Scientist: The target is a bAvd-like domain-containing protein from Desulfobacterales: MAKYEHLPIYKKAFELNVYFETIVRGFSRYHKYSLGTELRTSARDAVQLIIRANNTRDKNPILLELREHLEKIKLTIRLCKEVKAFNNFNSFQVAFNLVSDISRQNEGWLKSLRLKKQ

The starting nanobody, numbered sequentially, is: QVQLQESGGGLVQAGGSLRLSCAASGTTSSIYVAGWYRQAPGKEREFVATIFLSGVTFYADSVKGRFTISRDNAKNTVYLQMNSLKPEDTAVYYCAVQLLGRPSKEYWGQGTQVTVSS

Computed backbone of the complex, before any changes:
Amino acid sequence: MAKYEHLPIYKKAFELNVYFETIVRGFSRYHKYSLGTELRTSARDAVQLIIRANNTRDKNPILLELREHLEKIKLTIRLCKEVKAFNNFNSFQVAFNLVSDISRQNEGWLKSLRLKKQ
Amino acid sequence: QVQLQESGGGLVQAGGSLRLSCAASGTTSSIYVAGWYRQAPGKEREFVATIFLSGVTFYADSVKGRFTISRDNAKNTVYLQMNSLKPEDTAVYYCAVQLLGRPSKEYWGQGTQVTVSS
Repeated sequence: MAKYEHLPIYKKAFELNVYFETIVRGFSRYHKYSLGTELRTSARDAVQLIIRANNTRDKNPILLELREHLEKIKLTIRLCKEVKAFNNFNSFQVAFNLVSDISRQNEGWLKSLRLKKQ
Repeated sequence: QVQLQESGGGLVQAGGSLRLSCAASGTTSSIYVAGWYRQAPGKEREFVATIFLSGVTFYADSVKGRFTISRDNAKNTVYLQMNSLKPEDTAVYYCAVQLLGRPSKEYWGQGTQVTVSS
């Protein structure tokens, strides 16, 4: 098991990937290969950024990139709700809350790096 | 038919504890993700806590540190341990689940009343 697999933020981002793979199966064909692909691909990218941050000494630029990426994922989730790509209330809520929690952990990581410099 | 049996609500004094249960029956499928939501009079339904089959959890800020979500997979049951209860926690609490084999379908309990007196 790689060192990054013990990070709380990694575990949640990996769960987000599993969740999107799971719920996109229920998307209509029209949305599955458009918004669905965007959800799945962006969740993959978030995990890669976390792995890269773990493997890099100067983590701050990577975590700032992750911050902006997570905001993009939130936008895509909201769009899926608006166009009814999500089939139910629970899928939107679970997805949005999970991404929001990952965002809070990323902000905590950024804060910890700033405090170490002080 | 899949049925959710909620239990454990009631009247409790501020500072007290309650444990809510949500048991899924009528299926051989495991709970993939479960959540608790609550709705106070005159307010919108709000997120409380989520747990995945993997054990990943997350909580609303208002309950973090006081509430604990857990699961017993052998009983296909999810719990919400509520400690240090406040009058602001008074609401109808709803369990919502997605099953592993049918991720696009969500199931909701009928709700259980929790009343916290000062």

Colleague: All the structures and outcomes here are computed predictions, untested by experiment.

Scientist: The first trial combines p.Ser54Ala, p.Phe58Ala and p.Val97Tyr. In CDR2, Ser54 hydrogen-bonds to target Glu15 and Phe58 lies against target Asn97, Leu98 and Asp101; Val97 in CDR3 grazes target Asn90. Do these swaps cost us binding?

Colleague: No, predicted binding improves, and this becomes the parent, the design we build on. Both alanines only brush the target, and Tyr97 has no lasting contact. However, binder Val33, Tyr37 and Val56 now reach target Tyr19, Phe89 and Lys12, respectively. The binder may settle more closely, though no single swap can take the credit.

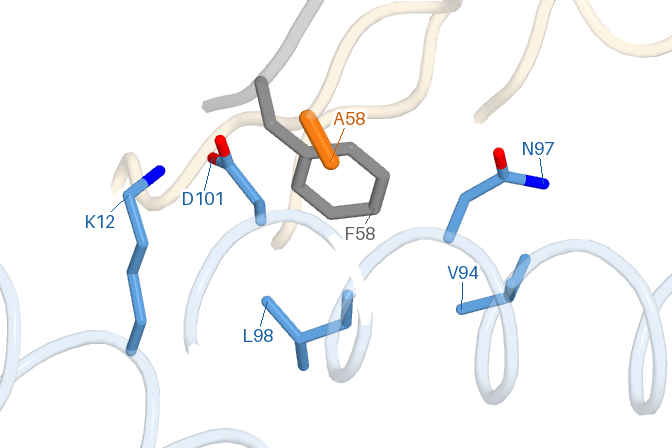
The p.Phe58Ala swap by target Asn97, Leu98 and Asp101, with the old side chain gray, the new one orange and target residues blue. Here and below, any dashes link polar atoms that lie close in one sampled model; a bond that most other predictions lack is treated as absent in the text.

Scientist: Next come p.Ala58Pro, p.Ala96Gly and p.Ser104Asn. Ala58 skims the target's Leu98 patch, Ala96 grazes target Asn90, and Ser104's backbone bonds to target Asn88. Is binding lower or higher?

Colleague: Much lower, by prediction, with no reliable bound structure. Proline removes a backbone hydrogen-bond donor and glycine adds flexibility, so either might unsettle the binder's strands.

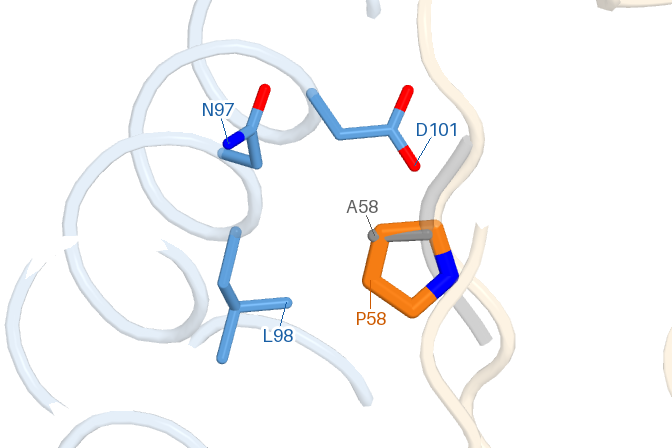
The p.Ala58Pro swap, overlaid on the parent's pose, by target Asn97, Leu98 and Asp101.

Scientist: Take p.Ala54Gln, p.Thr57Ile and p.Ser104Phe. Ala54 brushes target Glu15, while the backbones of Thr57 and Ser104 bond to target Lys12 and Asn88. Might this variant bind more poorly?

Colleague: Yes, far poorer binding is expected. Positions 54 and 57 keep their contacts, but Phe104 trades the Asn88 bond for packing against target Thr22. The binder shifts, and its Gln98 loses a bond to target Asn90. Perhaps the bulky ring displaces CDR3.

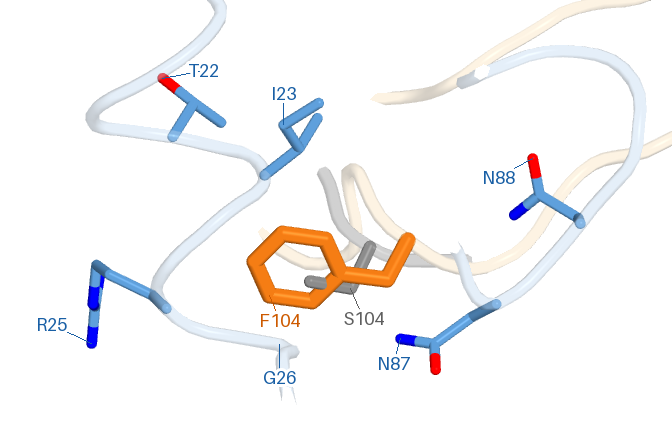
The p.Ser104Phe swap near target Thr22, Gly26 and Asn88.

Scientist: Alone, p.Ala58Phe restores the ring where alanine skims target Asn97, Leu98 and Asp101. Does it strengthen or weaken binding?

Colleague: It is predicted to weaken it. The ring covers all three again, but binder Val33 loses target Tyr19. In this parent, filling one patch seems to cost fit elsewhere.

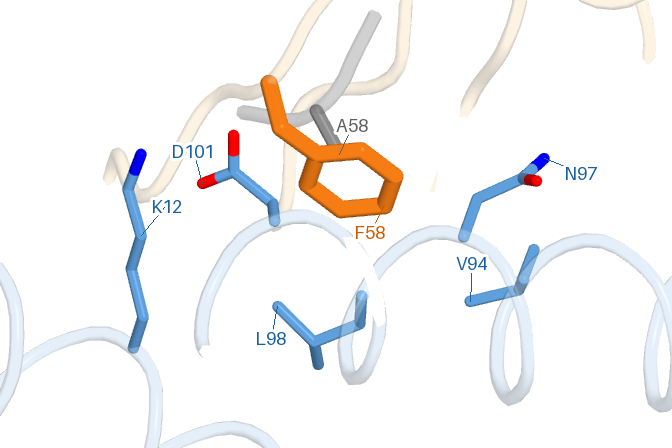
The p.Ala58Phe swap beside target Asn97, Leu98 and Asp101.

Scientist: In CDR3, Glu106 rests against target Asn88 and Asn90 and bonds to the latter's backbone. Does p.Glu106Asp cost us anything?

Colleague: No, it gains predicted binding and becomes the parent. Asp106 keeps those contacts and adds hydrogen bonds to target Asn88 and the Phe89 backbone. The shorter side chain probably places its carboxylate better at the start of this helix, where exposed backbone amides welcome a negative charge.

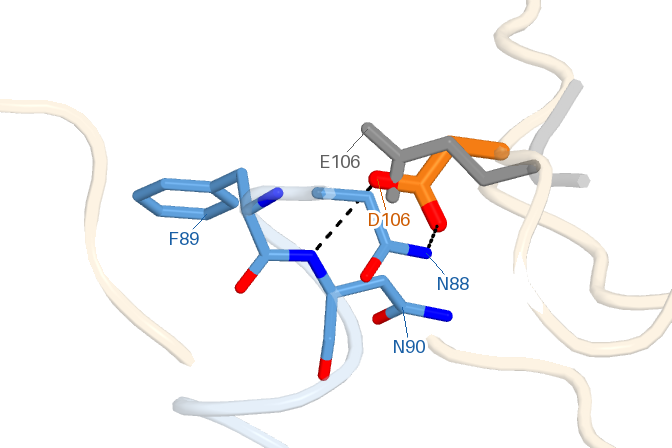
The p.Glu106Asp swap with target Asn88, Phe89 and Asn90.

Scientist: Now p.Tyr32Lys, p.Val33Gly and p.Pro103Ile. Tyr32 in CDR1 lies against target Tyr19 and Thr22, bonding to Glu15 and the Tyr19 backbone. Val33 touches target Tyr19 and Val94, and Pro103 meets Thr22. Is binding lower or higher?

Colleague: The prediction is far lower, and no convincing complex forms. Stripping a ring and a neighboring hydrophobic side chain from CDR1 could undo its hold on target Tyr19.

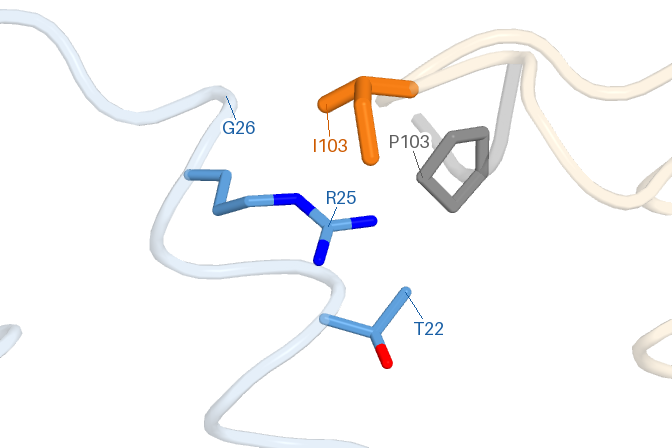
The p.Pro103Ile swap, overlaid on the parent's pose, near target Thr22, Arg25 and Gly26.

Scientist: Consider p.Tyr32Trp, p.Phe52Asn and p.Ser104Thr. Tyr32 sits on target Tyr19 and Thr22, Phe52 in CDR2 nestles among target Glu15, Tyr19, Val94 and Leu98, and Ser104 now just grazes target Gly26 and Asn88. Might binding be poorer?

Colleague: Yes, it should be much poorer, and the binder's placement is uncertain. A small polar asparagine seems ill suited to Phe52's largely hydrophobic site, though the other swaps may contribute.

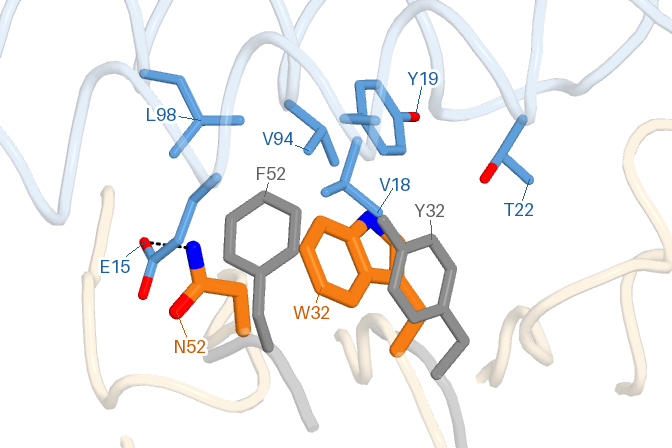
The p.Tyr32Trp and p.Phe52Asn swaps around target Glu15, Tyr19, Thr22, Val94 and Leu98.

Scientist: How about p.Ala58Asn, p.Tyr59Asp and p.Asp106Asn? Ala58 skims the target's Leu98 patch, Tyr59's backbone bonds to target Arg104, and Asp106 grips target Asn88 through Asn90. Stronger or weaker?

Colleague: Predicted binding weakens sharply. Asn58 gains a bond to the target's Asn97 backbone, but Asp59 makes no stable contact. Asn106 bonds to target Asn90 while giving up the Asn88 and backbone bonds. Losing the charge there may be part of the cost.

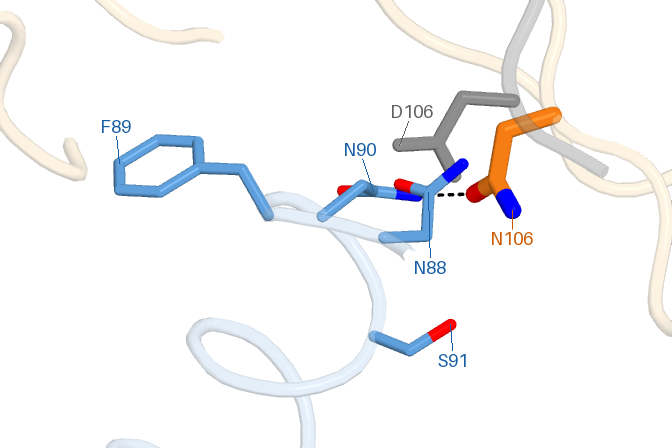
The p.Asp106Asn swap by target Asn88, Phe89, Asn90 and Ser91.

Scientist: Within CDR3, take p.Gln98Asn, p.Ser104Gly and p.Asp106Ser. Gln98 hydrogen-bonds to target Tyr19 and Ser91, Ser104 grazes target Gly26 and Asn88, and Asp106 holds target Asn88 through Asn90. Is there a cost?

Colleague: Yes, a large predicted loss, with no dependable binding arrangement. The shorter side chains at 98 and 106 may fall short of their partners, and glycine could loosen the loop.

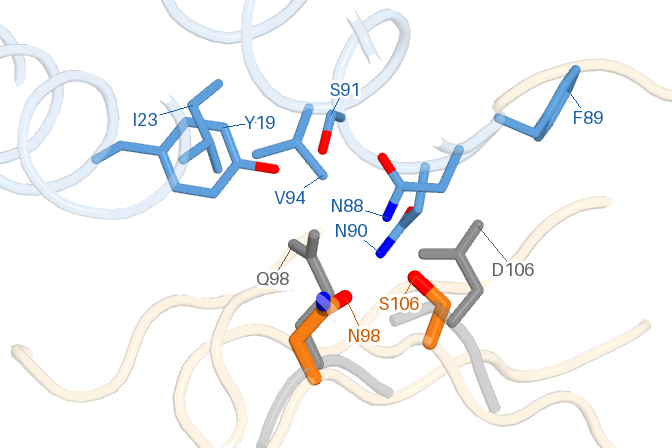
The p.Gln98Asn and p.Asp106Ser swaps, overlaid on the parent's pose, near target Tyr19, Asn88, Asn90 and Ser91.

Scientist: Then p.Tyr59Trp, p.Ser104Lys and p.Asp106Ser. Tyr59 has its backbone bond to target Arg104, Ser104 its faint contacts, and Asp106 its bonds around target Phe89. Lower or higher?

Colleague: Much lower in the model, again without a trustworthy complex. Both variants with Ser106 fare badly, which points toward the missing carboxylate without isolating it.

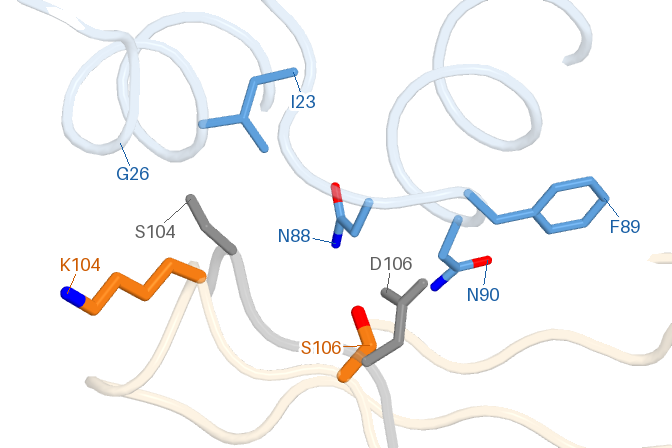
The p.Ser104Lys and p.Asp106Ser swaps, overlaid on the parent's pose, near target Gly26, Asn88, Phe89 and Asn90.

Scientist: By itself, p.Tyr32Lys replaces the ring that covers target Tyr19 and Thr22 and bonds to Glu15. Might it bind more poorly?

Colleague: Yes, poorer binding is expected. Lys32 finds no lasting partner, binder Pro103 leaves target Thr22, and Asp106 loses its bond to the target's Phe89 backbone. New contacts elsewhere don't compensate. A flexible, charged chain probably cannot replace the flat ring. The earlier triple fell further, so its other swaps likely added harm.

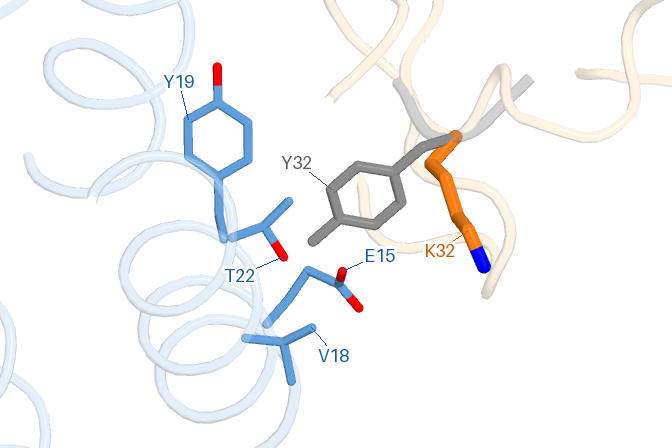
The p.Tyr32Lys swap beside target Glu15, Val18, Tyr19 and Thr22.

Scientist: Val33 fits against target Tyr19 and Val94. Does p.Val33Trp strengthen or weaken binding?

Colleague: It is predicted to weaken it greatly, leaving no credible bound position. The space between those target helices is probably too tight for tryptophan.

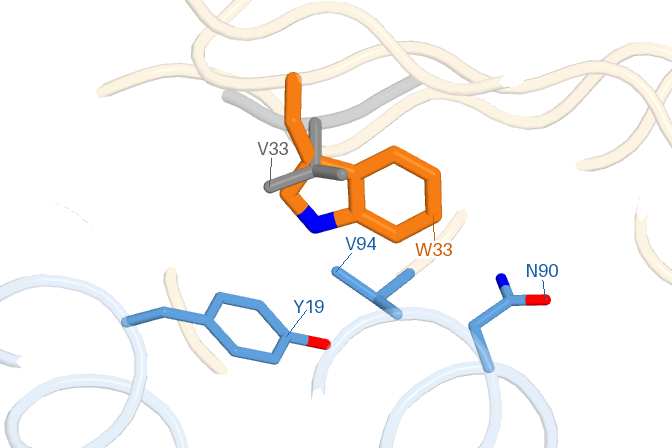
The p.Val33Trp swap near target Tyr19, Asn90 and Val94.

Scientist: Next are p.Tyr32Gly, p.Phe52Trp and p.Ala58Ser. Tyr32 and Phe52 both press on target Tyr19, with Phe52 also reaching Val94 and Leu98, while Ala58 only skims Leu98 and its neighbors. Do we lose anything?

Colleague: Yes, predicted binding drops steeply and the docking is unresolved. One ring disappears while another grows, and either change could spoil the fit.

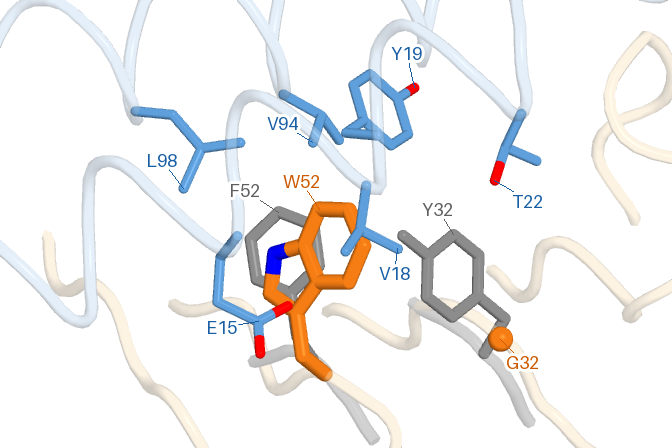
The p.Phe52Trp and p.Tyr32Gly swaps around target Glu15, Tyr19, Thr22, Val94 and Leu98.

Scientist: Ser104 makes only glancing contact with target Gly26 and Asn88. Is binding lower or higher with p.Ser104Asn alone?

Colleague: Neither; the prediction is essentially the same, so the parent stays. Asn104 bonds to the backbones of target Ile23 and Gly26, and through its own backbone to Asn88, but binder Tyr32 loses its bond to target Glu15. These may cancel. It also suggests that the earlier triple containing Asn104 suffered from Pro58, Gly96 or the combination.

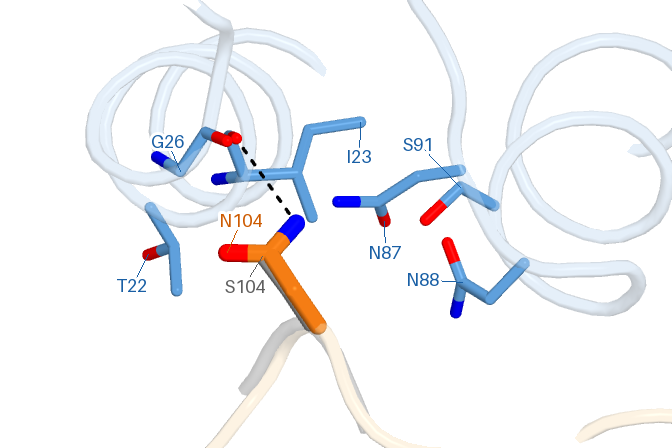
The p.Ser104Asn swap near target Ile23, Gly26 and Asn88.

Scientist: Gln98 bonds to target Tyr19 and Ser91 and rests against Asn90. Might p.Gln98Glu bind more poorly?

Colleague: No, binding should be similar, and the swap isn't kept. Glu98 retains both bonds and adds others to target Asn90 and the Ser91 backbone. Meanwhile, binder Tyr32 and Asp106 lose bonds to the target's Tyr19 backbone and Asn88, respectively. Reach and hydrogen bonding seem to matter more here than charge.

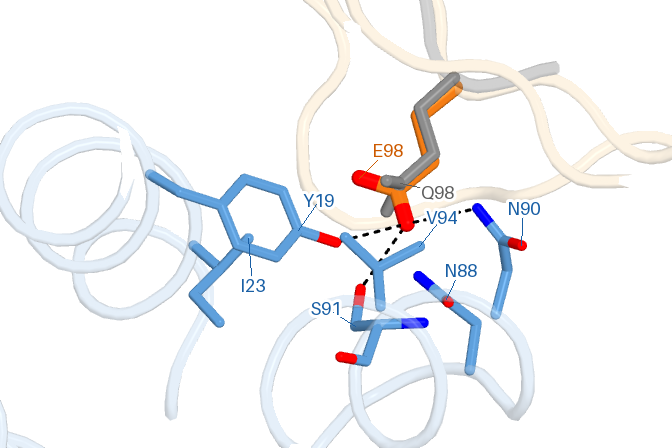
The p.Gln98Glu swap among target Tyr19, Asn90 and Ser91.

Scientist: Now p.Ala58Phe, p.Tyr97Val and p.Pro103Glu. Ala58 skims the target's Leu98 patch, Tyr97 has no persistent contact, and Pro103 touches target Thr22. Stronger or weaker?

Colleague: Predicted binding strengthens, making this the parent. Phe58 covers target Asn97, Leu98 and Asp101, and Val97 grazes target Asn90. Glu103 keeps the Thr22 contact and adds a backbone bond to target Asn88, while binder Asp106 now packs against target Phe89. Binder Tyr32 gives up its hydrogen bonds, and Val33 leaves target Tyr19. Replacing proline frees a backbone amide and may help CDR3 settle, but the swaps aren't separated. Since Phe58 alone hurt earlier, its value appears to depend on context.

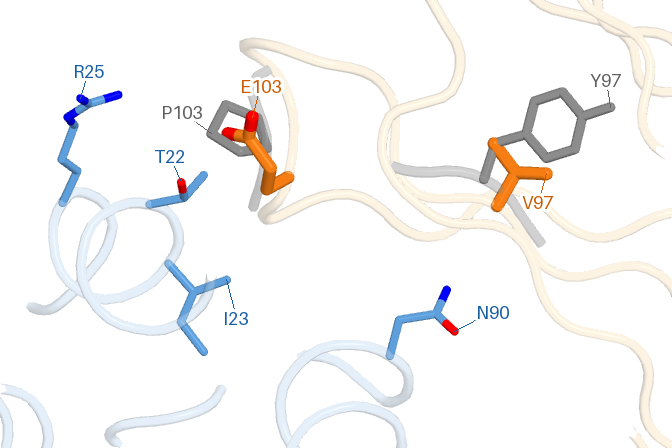
The p.Pro103Glu and p.Tyr97Val swaps near target Thr22, Ile23, Arg25 and Asn90.

Scientist: Phe52 contacts target Glu15, Tyr19, Val94 and Leu98. Does p.Phe52Val cost us binding?

Colleague: Yes, heavily, according to the prediction. Val52 reaches only Glu15 and the binder shifts. Despite some new contacts, binder Val33, Tyr37 and Phe47 lose target Val94, Gln93 and Asn97, respectively. Valine seems too small to bridge the two helices.

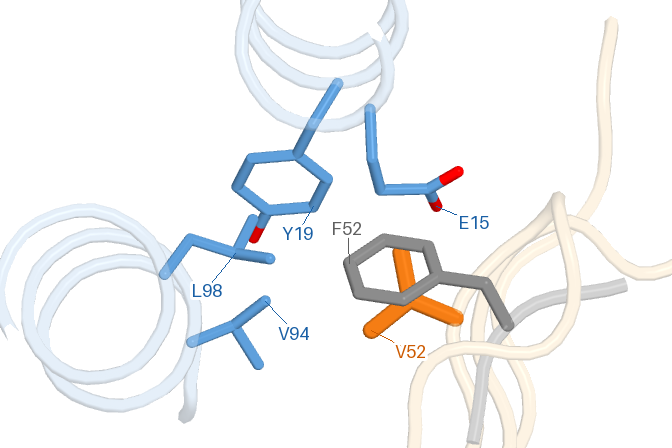
The p.Phe52Val swap among target Glu15, Tyr19, Val94 and Leu98.

Scientist: With p.Phe52Trp, a larger ring replaces Phe52 against those same target residues. Is binding lower or higher?

Colleague: Far lower, the model predicts, with no well-defined complex. Tryptophan probably overfills a site that valine underfills. This swap could also suffice to explain the earlier triple containing it.

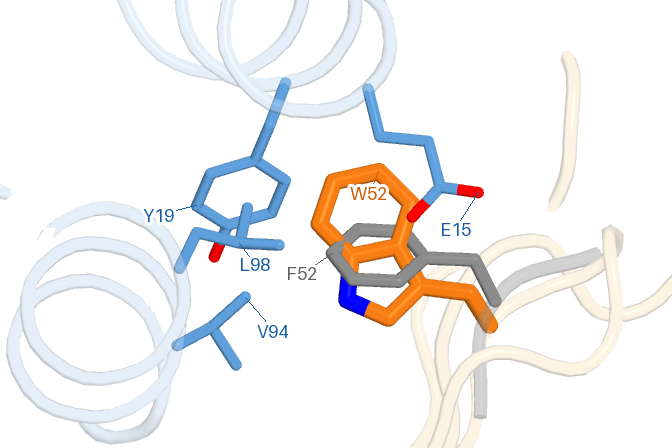
The p.Phe52Trp swap among target Glu15, Tyr19, Val94 and Leu98.

Scientist: Which design is best overall?

Colleague: The current parent, which carries p.Ser54Ala, p.Pro103Glu and p.Glu106Asp relative to the start, with Phe58 and Val97 restored. It has a confidently modelled interface and far better predicted binding than the starting nanobody: QVQLQESGGGLVQAGGSLRLSCAASGTTSSIYVAGWYRQAPGKEREFVATIFLAGVTFYADSVKGRFTISRDNAKNTVYLQMNSLKPEDTAVYYCAVQLLGRESKDYWGQGTQVTVSS

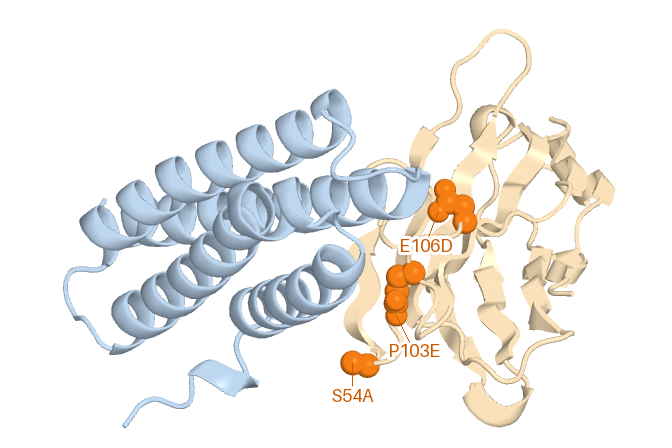
The final complex, with the target pale blue, the binder pale orange and side chains that differ from the start as orange spheres.

Scientist: What does this target want from a binder?

Colleague: The predictions favor a closely fitted hydrophobic center: Phe52 among target Tyr19, Val94 and Leu98, a compact Val33 against Val94, and aromatic Tyr32 on Tyr19 and Thr22. In CDR3, they favor the short, acidic Asp106 at target Asn88 through Asn90, and glutamine or glutamate at 98 to reach target Tyr19 and Ser91.

Around these, the framework's Tyr37 and Trp108 meet target Phe89, its Phe47 meets target Asn97, and its Asp61 forms a salt bridge with target Arg104. Binder position 104 accepts serine or asparagine. Ala54 and Glu103 are supported only in combinations, and the preference at 58 depends on the other swaps.

The predictions argue against resizing Phe52, putting tryptophan at 33 or lysine at 32, and, less directly, removing the charge at 106. They also warn against judging a swap by its new contacts alone, since a local gain often comes with a loss elsewhere.